Changing a three-helix minibinder against glutamine synthetase adenylyltransferase

The target is glutamine synthetase adenylyltransferase from the Pseudomonas syringae group, possibly a single domain of it. The binder is a minibinder of 87 residues.

Target: MAMLISAHLLAAPPRPSADLATCTRSATLLACNDVHGNSYSVATAGSTTWLKGYEVLDKRRWAQTNSRYGQLTFFTGLASDGEAWAGTVQRVGWTTITRVSSSSGTRSKITCSRLNGCR
Starting binder: QEETFEQLFQLMMSLMEQILEDMEEDDEDEDEEDEDYEERRRRRRRRFRKIFIKLFKKQFQYYDDMGDDSLGSLLFDEDGEFFWKLK

A model of the two together, with the target as the first chain:
């Protein structure tokens, strides 16, 4: 359960995460900190979601924007170190498939389900 | 270093093309045999490109509309100068 939430909150190029986050919620904003001190926030309006975050280890800020079109969500992201990425989240039944391509050369495909987690 | 919006835009379009290629490789039901395969492929690519372009533009307009300066630092270094490294 928590792993699907964590996968949807990842904004930078793919990075495994099992960390639990401590979150504060208001009417339009979700703001979270993980156990390593990293922070991120999520703001939603209509079919568009804006995410931003800060990674403590490298002092790296990032932002990602998602737009949902039916069973596909498209996203683009930028980070303060010059990294850029683009991708899609595709829902197929109980499963989501996330494809990411980044300016660092990373290309990945991650499949997640409620029962089996992410692979 | 001197980065321009055009350079960042071209980088993002390149990334989008890679995503579209990956999605087309996973399409098991595509019948490349005949009919209008190439026409359907071109229409899908055109539609997705439009979506990515709109989304990329929203990425830059968010800070202006919301007045949130915390995300604007992605385009400026600690000294307030524009800094964007392209791969």
């Amino acid at each position: 359960m928590a792993m699907l939430i964590s996968a949807h909150l990842l904004a930078a190029p793919p990075r495994p995460s099992a960390d639990l986050a401590t979150c504060t919620r208001s009417a339009t904003l979700l703001a979270c900190n993980d156990v390593h001190g990293n922070s991120y926030s999520v703001a939603t309006a209509g079919s568009t979601t804006w995410l931003k975050g800060y990674e403590v280890l490298d002092k790296r800020r990032w932002a990602q924007t998602n737009s949902r079109y039916g069973q596909l969500t498209f996203f683009t992201g930028l980070a303060s170190d010059g990294e850029a990425w683009a991708g899609t989240v595709q829902r197929v039944g109980w499963t989501t498939i996330t494809r990411v391509s980044s300016s660092s050369g990373t290309r990945s495909k991650i499949t997640c389900s409620r029962l089996n987690g992410c692979r | 270093q001197e980065e321009t919006f055009e350079q960042l835009f071209q980088l993002m379009m390149s990334l989008m093309e890679q995503i579209l290629e990956d999605m087309e490789e996973d399409d098991e039901d595509e019948d490349e045999e005949d009919e209008d395969y190439e026409e359907r492929r071109r229409r899908r690519r055109r539609r997705f490109r439009k979506i990515f372009i709109k989304l990329f533009k929203k990425q830059f307009q968010y800070y202006d509309d919301m007045g949130d300066d915390s995300l604007g630092s992605l385009l400026f270094d600690e000294d307030g100068e524009f800094f964007w490294k392209l791969k």

Neither the structures nor the outcomes in this talk were measured; all were computed, so every statement about binding is a prediction.

The site was mostly a surface of β-strands. Two kinds of target residue mattered: nonpolar ones such as F74, L78 and W85, and polar or positively charged ones such as T65, S67, T76, R99 and R107. In the starting model, helix 1 of the binder lay along A84 to T88 and R99 to S102, with D22 and D26 forming salt bridges to arginines. Helix 2 crossed W50, T65, F74, T76 and L78. Helix 3 touched the edge, near K52 and S80. Each mutant below was compared with the reference, meaning the best design up to that point, which at first was the starting binder.

1. The first mutant carried two mutations, I to S at position 19 and F to M at position 48. It was predicted to bind far worse, so the reference stayed put. On helix 1, I19 had packed against target A86, G87, R99, V100 and S101, whereas S19 kept only a hydrogen bond to T88. On helix 2, F48 had packed against L72 and F74, and M48 held no stable contact. The binder also moved in its pose. Small, polar serine probably could not replace the nonpolar surface of isoleucine, though the two mutations were not separated.

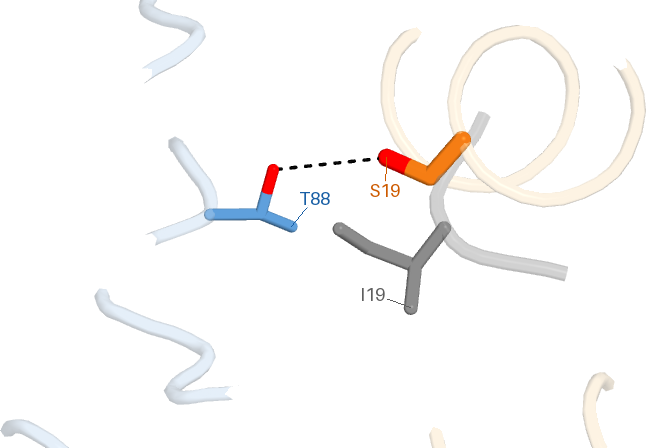
I19S, with the old side chain in gray, the new one in orange and target residue T88 in blue; the old binder is laid onto the new pose. Only one of the repeated predictions is pictured each time, with dashes for its possible hydrogen bonds; a bond that most other predictions lack is treated as absent in the text.

2. Next came S to E at position 73 and L to Q at position 74, both on helix 3. This mutant was predicted to bind about as well as the reference, which was kept. S73 had only brushed target R61, and L74 had packed against S80. Neither E73 nor Q74 held a lasting contact, and the pose shifted. The likely inference is that these edge contacts contributed little.

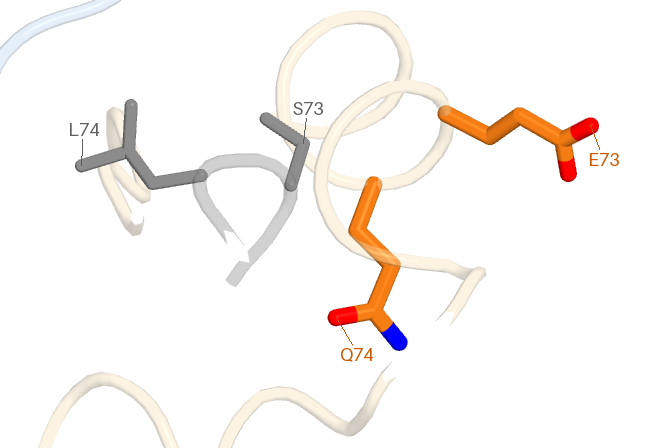
S73E and L74Q, with the old binder laid onto the new pose; no target residue is close enough to be drawn.

3. The third mutant combined F to Y at position 48 with M to V at position 66, both on helix 2. It was a better predicted binder and became the new reference. Y48 packed against target L72 and F74, just as F48 had. M66 had made no steady contact, and V66 only grazed T28 and A43. Tyrosine kept the aromatic ring that suits this nonpolar patch, but the contacts did not show where the gain came from.

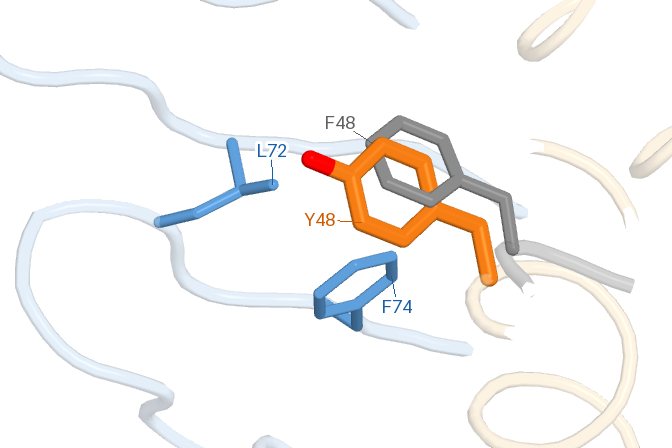
F48Y beside target residues L72 and F74.

4. On helix 1, L to Y at position 15 was paired with K to S at position 85 in the final loop. The result was a poorer predicted binder, and the reference was unchanged. L15 had packed against target A84, W85, S101 and S102. Y15 kept all four, added A86 and S103, and made a hydrogen bond to the backbone of S103. Residue 85 touched G82 only lightly in both versions. Elsewhere, L11 lost its packing on S103 and E21 its salt bridge with R107. Those losses may have outweighed what the larger side chain gained.

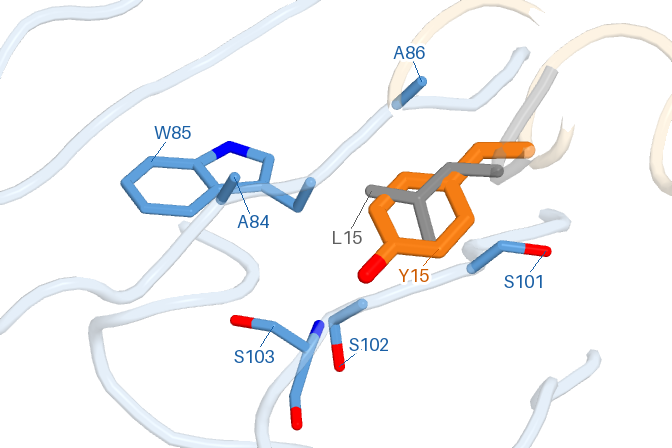
L15Y beside target residues A84, W85, A86, S101, S102 and S103.

5. Position 19 returned, now I to T, together with F to W at position 76 in a loop. The mutant was predicted to bind far worse, and the reference held. I19 had packed against target G87, R99, V100 and S101, while F76 had made no steady contact. The mutant's model was too uncertain for its new contacts to be read. As with serine, threonine's polar group probably suited this spot less well than a fully nonpolar side chain.

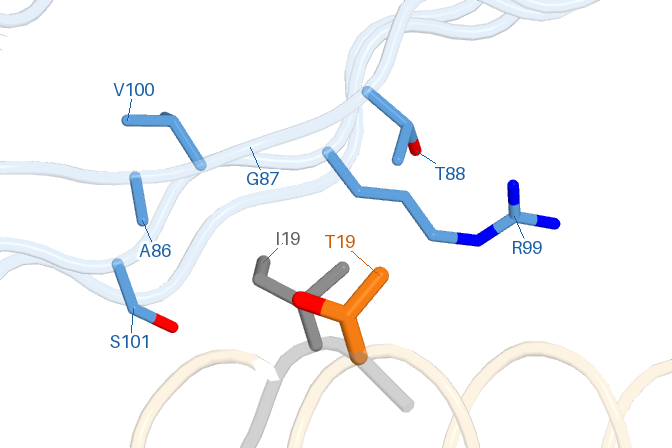
I19T laid onto the earlier design's pose, with target residues A86, G87, T88, R99, V100 and S101.

6. This mutant changed L to A at position 11 on helix 1 and K to I at position 58 on helix 2. It was a far poorer predicted binder and was set aside. L11 had packed against target S103, and A11 lost that contact. K58 had hydrogen-bonded to T48 through its side chain and to W50 through its backbone; I58 merely skimmed W50 and T65. The pose shifted, and L8 lost its packing on L78. Isoleucine has no polar group with which to replace the bond to T48, which may be part of the reason.

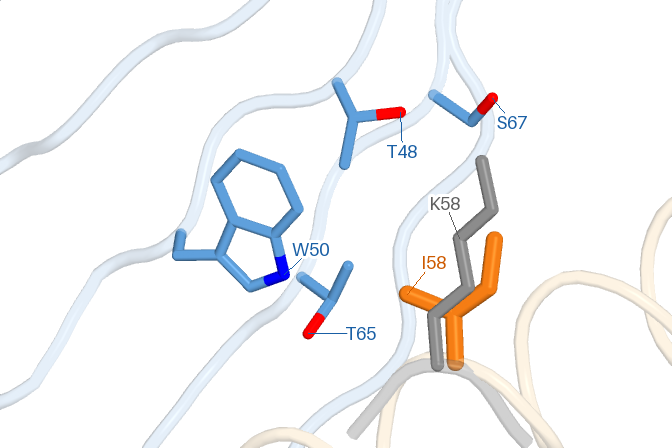
K58I beside target residues T48, W50, T65 and S67.

7. The pair here was M to L at position 12 on helix 1 and W to L at position 84 in the final loop. Predicted binding was worse, and the reference remained. L12 still packed against target T76, as M12 had. W84 had packed against G82, but L84 reached nothing steadily. With a shifted pose, F52 also lost its packing on G87 and T88, and E21 its salt bridge with R107. Leucine's smaller side chain may have been too short a reach at position 84, but the wider shift prevents a firm assignment.

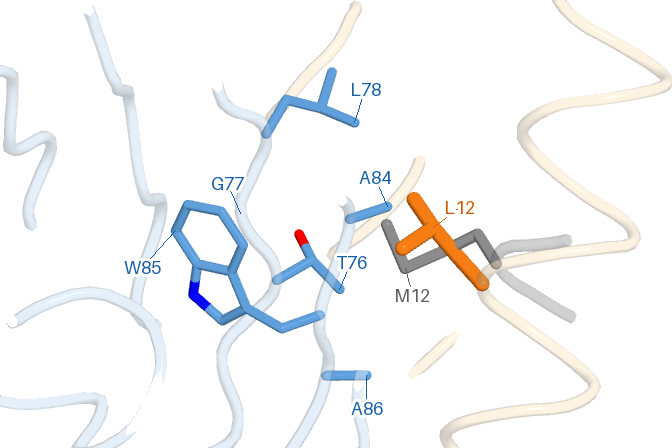
M12L beside target residues T76, G77, L78, A84, W85 and A86.

8. L to M at position 71 on helix 3 was tried with K to S at position 85. The mutant was predicted to bind about equally well, and the reference was retained. L71 had grazed target W50; M71 grazed A63 and L78 instead. S85 stayed in light contact with G82 and also D81. Exchanging one flexible nonpolar side chain for another at the edge probably changed little.

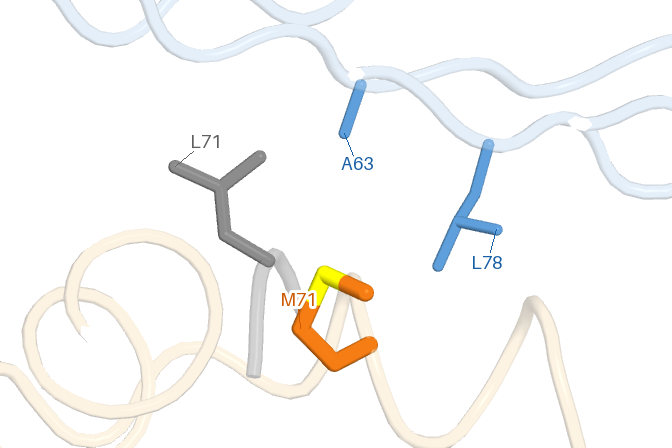
L71M beside target residues A63 and L78, with the old binder laid onto the new pose.

9. The ninth mutant had F to Y at position 52 on helix 2 and L to M at position 75 on helix 3. It was a poorer predicted binder, leaving the reference in place. F52 had packed against target F74, G87 and T88. Y52 packed against F74 and T76 and hydrogen-bonded to the backbone of G87, but lost T88. L75's faint touch on L78 disappeared, as did E21's salt bridge with R107. The contacts do not settle which change mattered.

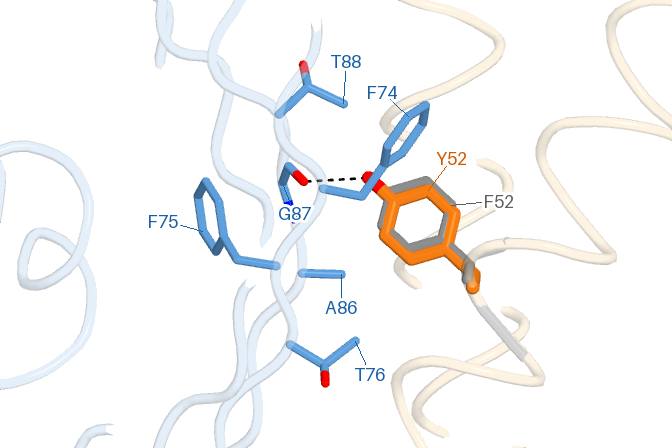
F52Y beside target residues F74, F75, T76, A86, G87 and T88.

10. L to Q at position 15 was then joined by L to S at position 55 on helix 2. This mutant was predicted to bind worse than the reference, which stood. Q15 still packed against target W85, S101 and S102, and added hydrogen bonds to S101 and the backbone of S102. L55 had packed against T65, N66, F74, F75 and T76; S55 had one hydrogen bond, to S67. Serine was perhaps too small to make up for that lost packing.

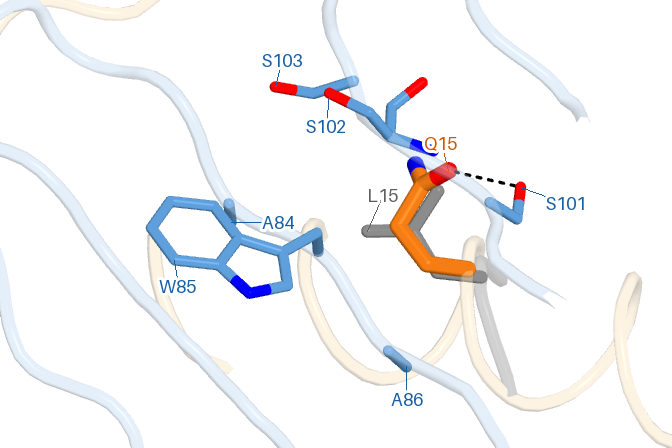
L15Q beside target residues A84, W85, A86, S101, S102 and S103.

11. Position 55 came back as L to D, with Q to V at position 59, one helical turn further along. The pair gave a better predicted binder and the new reference. The side chain of D55 hydrogen-bonded to target T65, S67 and T76, in place of L55's broad packing. Q59 had hydrogen-bonded to T76 and to the backbone of A63 and T76. V59 gave those up and packed against A63, Q64, T65, T76 and L78. A polar side chain at 55 plausibly suited the hydroxyl groups of T65, S67 and T76, although the two mutations arrived together.

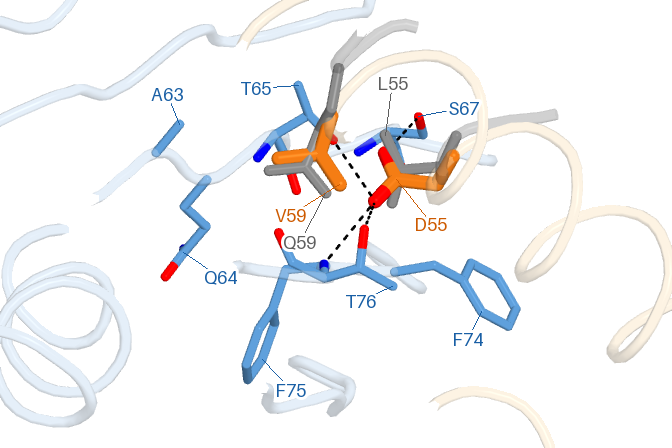
L55D and Q59V beside target residues A63, Q64, T65, S67, F74, F75 and T76.

12. L to W at position 8 on helix 1 was combined with F to D at position 60 on helix 2. The mutant was predicted to bind far worse and was not kept. In the reference, both L8 and F60 had packed against target L78. The new model was not reliable enough to show what replaced them. A charged aspartate next to nonpolar L78 would be a poor match, which may account for some of the loss.

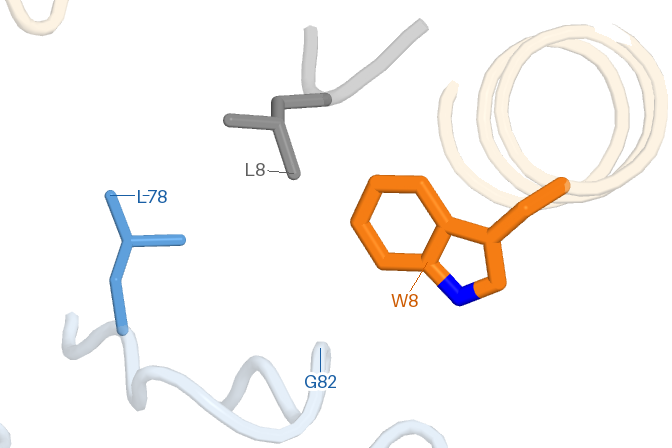
L8W laid onto the earlier design's pose, with target residues L78 and G82.

13. Two helix 2 mutations followed, D to N at position 55 and Y to F at position 63. Together they were predicted to bind about as well as the reference, which did not change. N55 kept hydrogen bonds to target T65, S67 and T76. F63 still packed against A63, L78 and A79, but lost Y63's contacts with R61 and its hydrogen bond to the backbone of S80. It seems that polarity at 55 was enough without a charge.

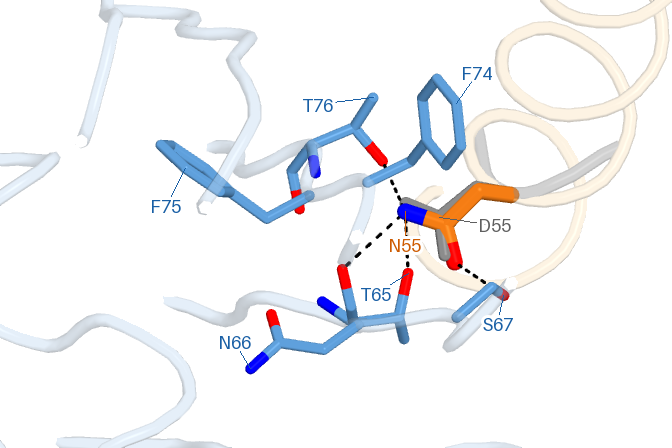
D55N beside target residues T65, N66, S67, F74, F75 and T76.

14. F to L at position 60 was paired with Y to F at position 62. Predicted binding was essentially unchanged, and the reference stayed. L60 touched target L78 only lightly, where F60 had packed against it. F62 kept Y62's packing on W50, K52 and A63, and added L51. The hydroxyl of Y62 was probably dispensable, since the aromatic ring kept the contacts.

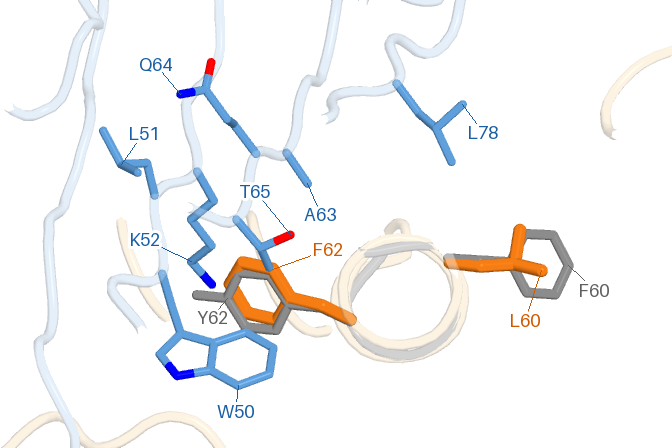
F60L and Y62F beside target residues W50, L51, K52, A63, Q64, T65 and L78.

15. Here F became Q at position 56 and Y became V at position 63. The mutant was a far poorer predicted binder, so the reference was kept. F56 had packed against target L78, while Q56 just brushed T76. Y63 had contacted R61, A63, L78, A79 and S80, and V63 held none of them steadily. The pose shifted too. Valine lacks the aromatic ring that F63 had retained, a likely contributor.

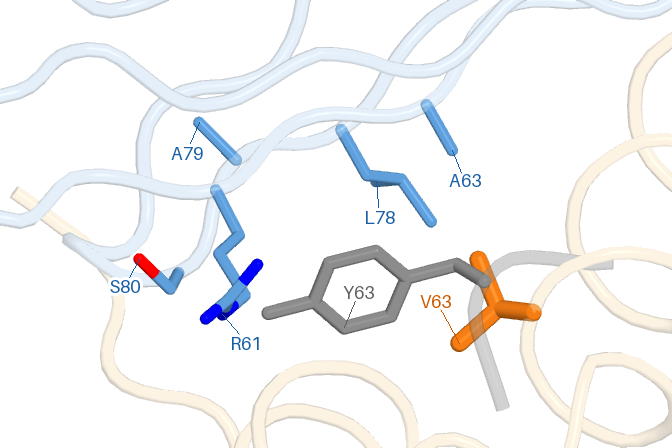
Y63V beside target residues R61, A63, L78, A79 and S80.

16. The next pair was D to Y at position 22 on helix 1 and Y to R at position 48 on helix 2. It was predicted to bind far worse than the reference, which remained. D22 had formed a salt bridge with target R107, and Y48 had packed against L72 and F74. No trustworthy model showed the new contacts. Tyrosine cannot supply the negative charge that R107 had been paired with, which may explain part of the drop.

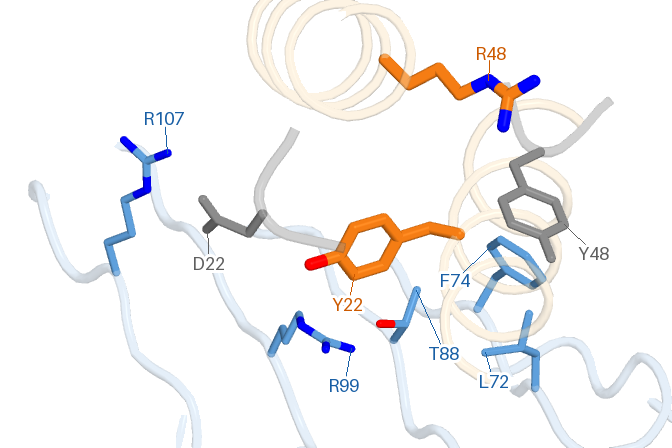
D22Y and Y48R laid onto the earlier design's pose, with target residues L72, F74, T88, R99 and R107.

17. On helix 1, L to A at position 15 was tested with D to E at position 22. This mutant was predicted to bind about the same, and the reference was left alone. A15 still packed against target W85, S101 and S102, losing only A84. E22 preserved the salt bridge with R107. Keeping the negative charge probably mattered more than the length of the side chain.

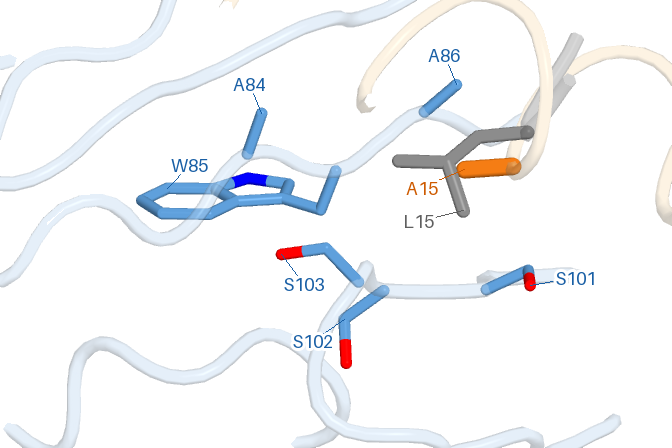
L15A beside target residues A84, W85, A86, S101, S102 and S103.

18. Y to I at position 48 went with V to G at position 59. The outcome was a far poorer predicted binder, and the reference survived. I48 kept packing on target F74 but lost L72. V59 had packed against A63, Q64, T65, T76 and L78; G59 barely met W50 and T65. The pose moved, and D55 lost its hydrogen bonds to T65. Glycine has no side chain to fill the space valine had occupied, a plausible part of the cause.

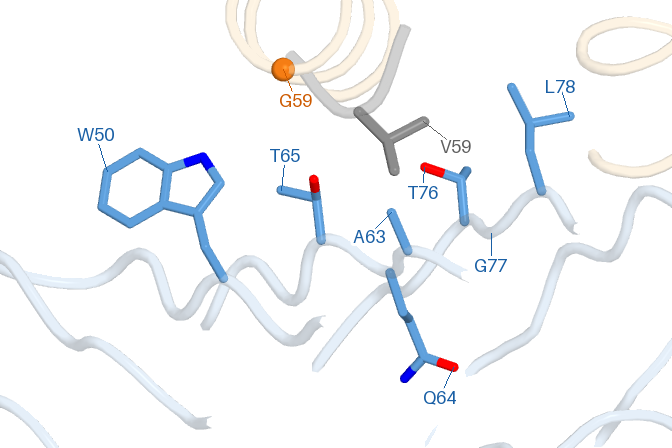
V59G beside target residues W50, A63, Q64, T65, T76, G77 and L78.

19. The last mutant had L to A at position 8 and M to L at position 23, both on helix 1. It was predicted to bind worse, and the reference was not replaced. A8 only grazed target L78, where L8 had packed against it. L23 kept R99 but lost L72 and T88, and the pose shifted. Alanine's small side chain probably covered too little of L78.

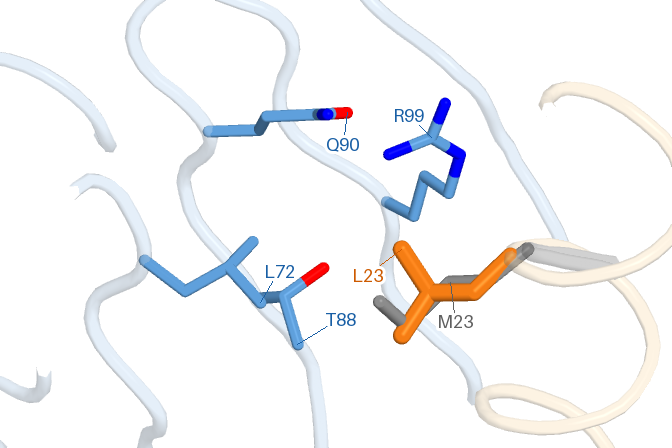
M23L beside target residues L72, T88, Q90 and R99.

The best design overall was therefore the eleventh mutant, a better predicted binder than the start. It differed from the starting binder by F48Y, L55D, Q59V and M66V.

Final binder: QEETFEQLFQLMMSLMEQILEDMEEDDEDEDEEDEDYEERRRRRRRRYRKIFIKDFKKVFQYYDDVGDDSLGSLLFDEDGEFFWKLK

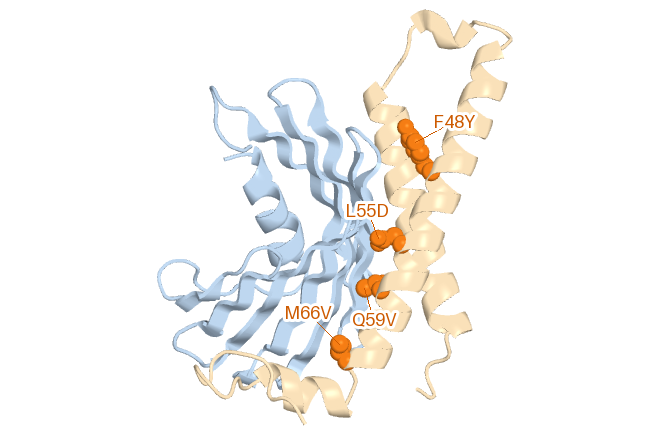
The whole final complex, with the target in pale blue, the binder in pale orange and the side chains that differ from the start as orange spheres.

What does this target want from a binder? The predictions favor a nonpolar helix 1 face with acidic residues beside it. Keep isoleucine at 19, since both polar replacements appeared in far poorer mutants, and leucine at 8 to cover target L78. Position 15 seems more forgiving, as alanine was tolerated alongside D22E. An acid at 22, either D or E, suits R107.

On helix 2, the predictions favor an aromatic residue at 48, against L72 and F74; methionine, arginine and isoleucine there all came in far poorer mutants. At 55, D or N suits T65, S67 and T76, while at 59 valine served well. Aromatic residues also fit at 62 and 63, with or without the hydroxyl. Position 60 accepted leucine, but aspartate appeared in a failing pair. Lysine at 58 is worth keeping for T48. At the helix 3 edge, positions 71, 73 and 74 tolerated change.

What the predictions advise against is putting charge on the nonpolar patches, trimming side chains that cover L78, or counting contacts as proof of a gain. Most mutations came in pairs, so these preferences remain inferences about positions, not isolated effects.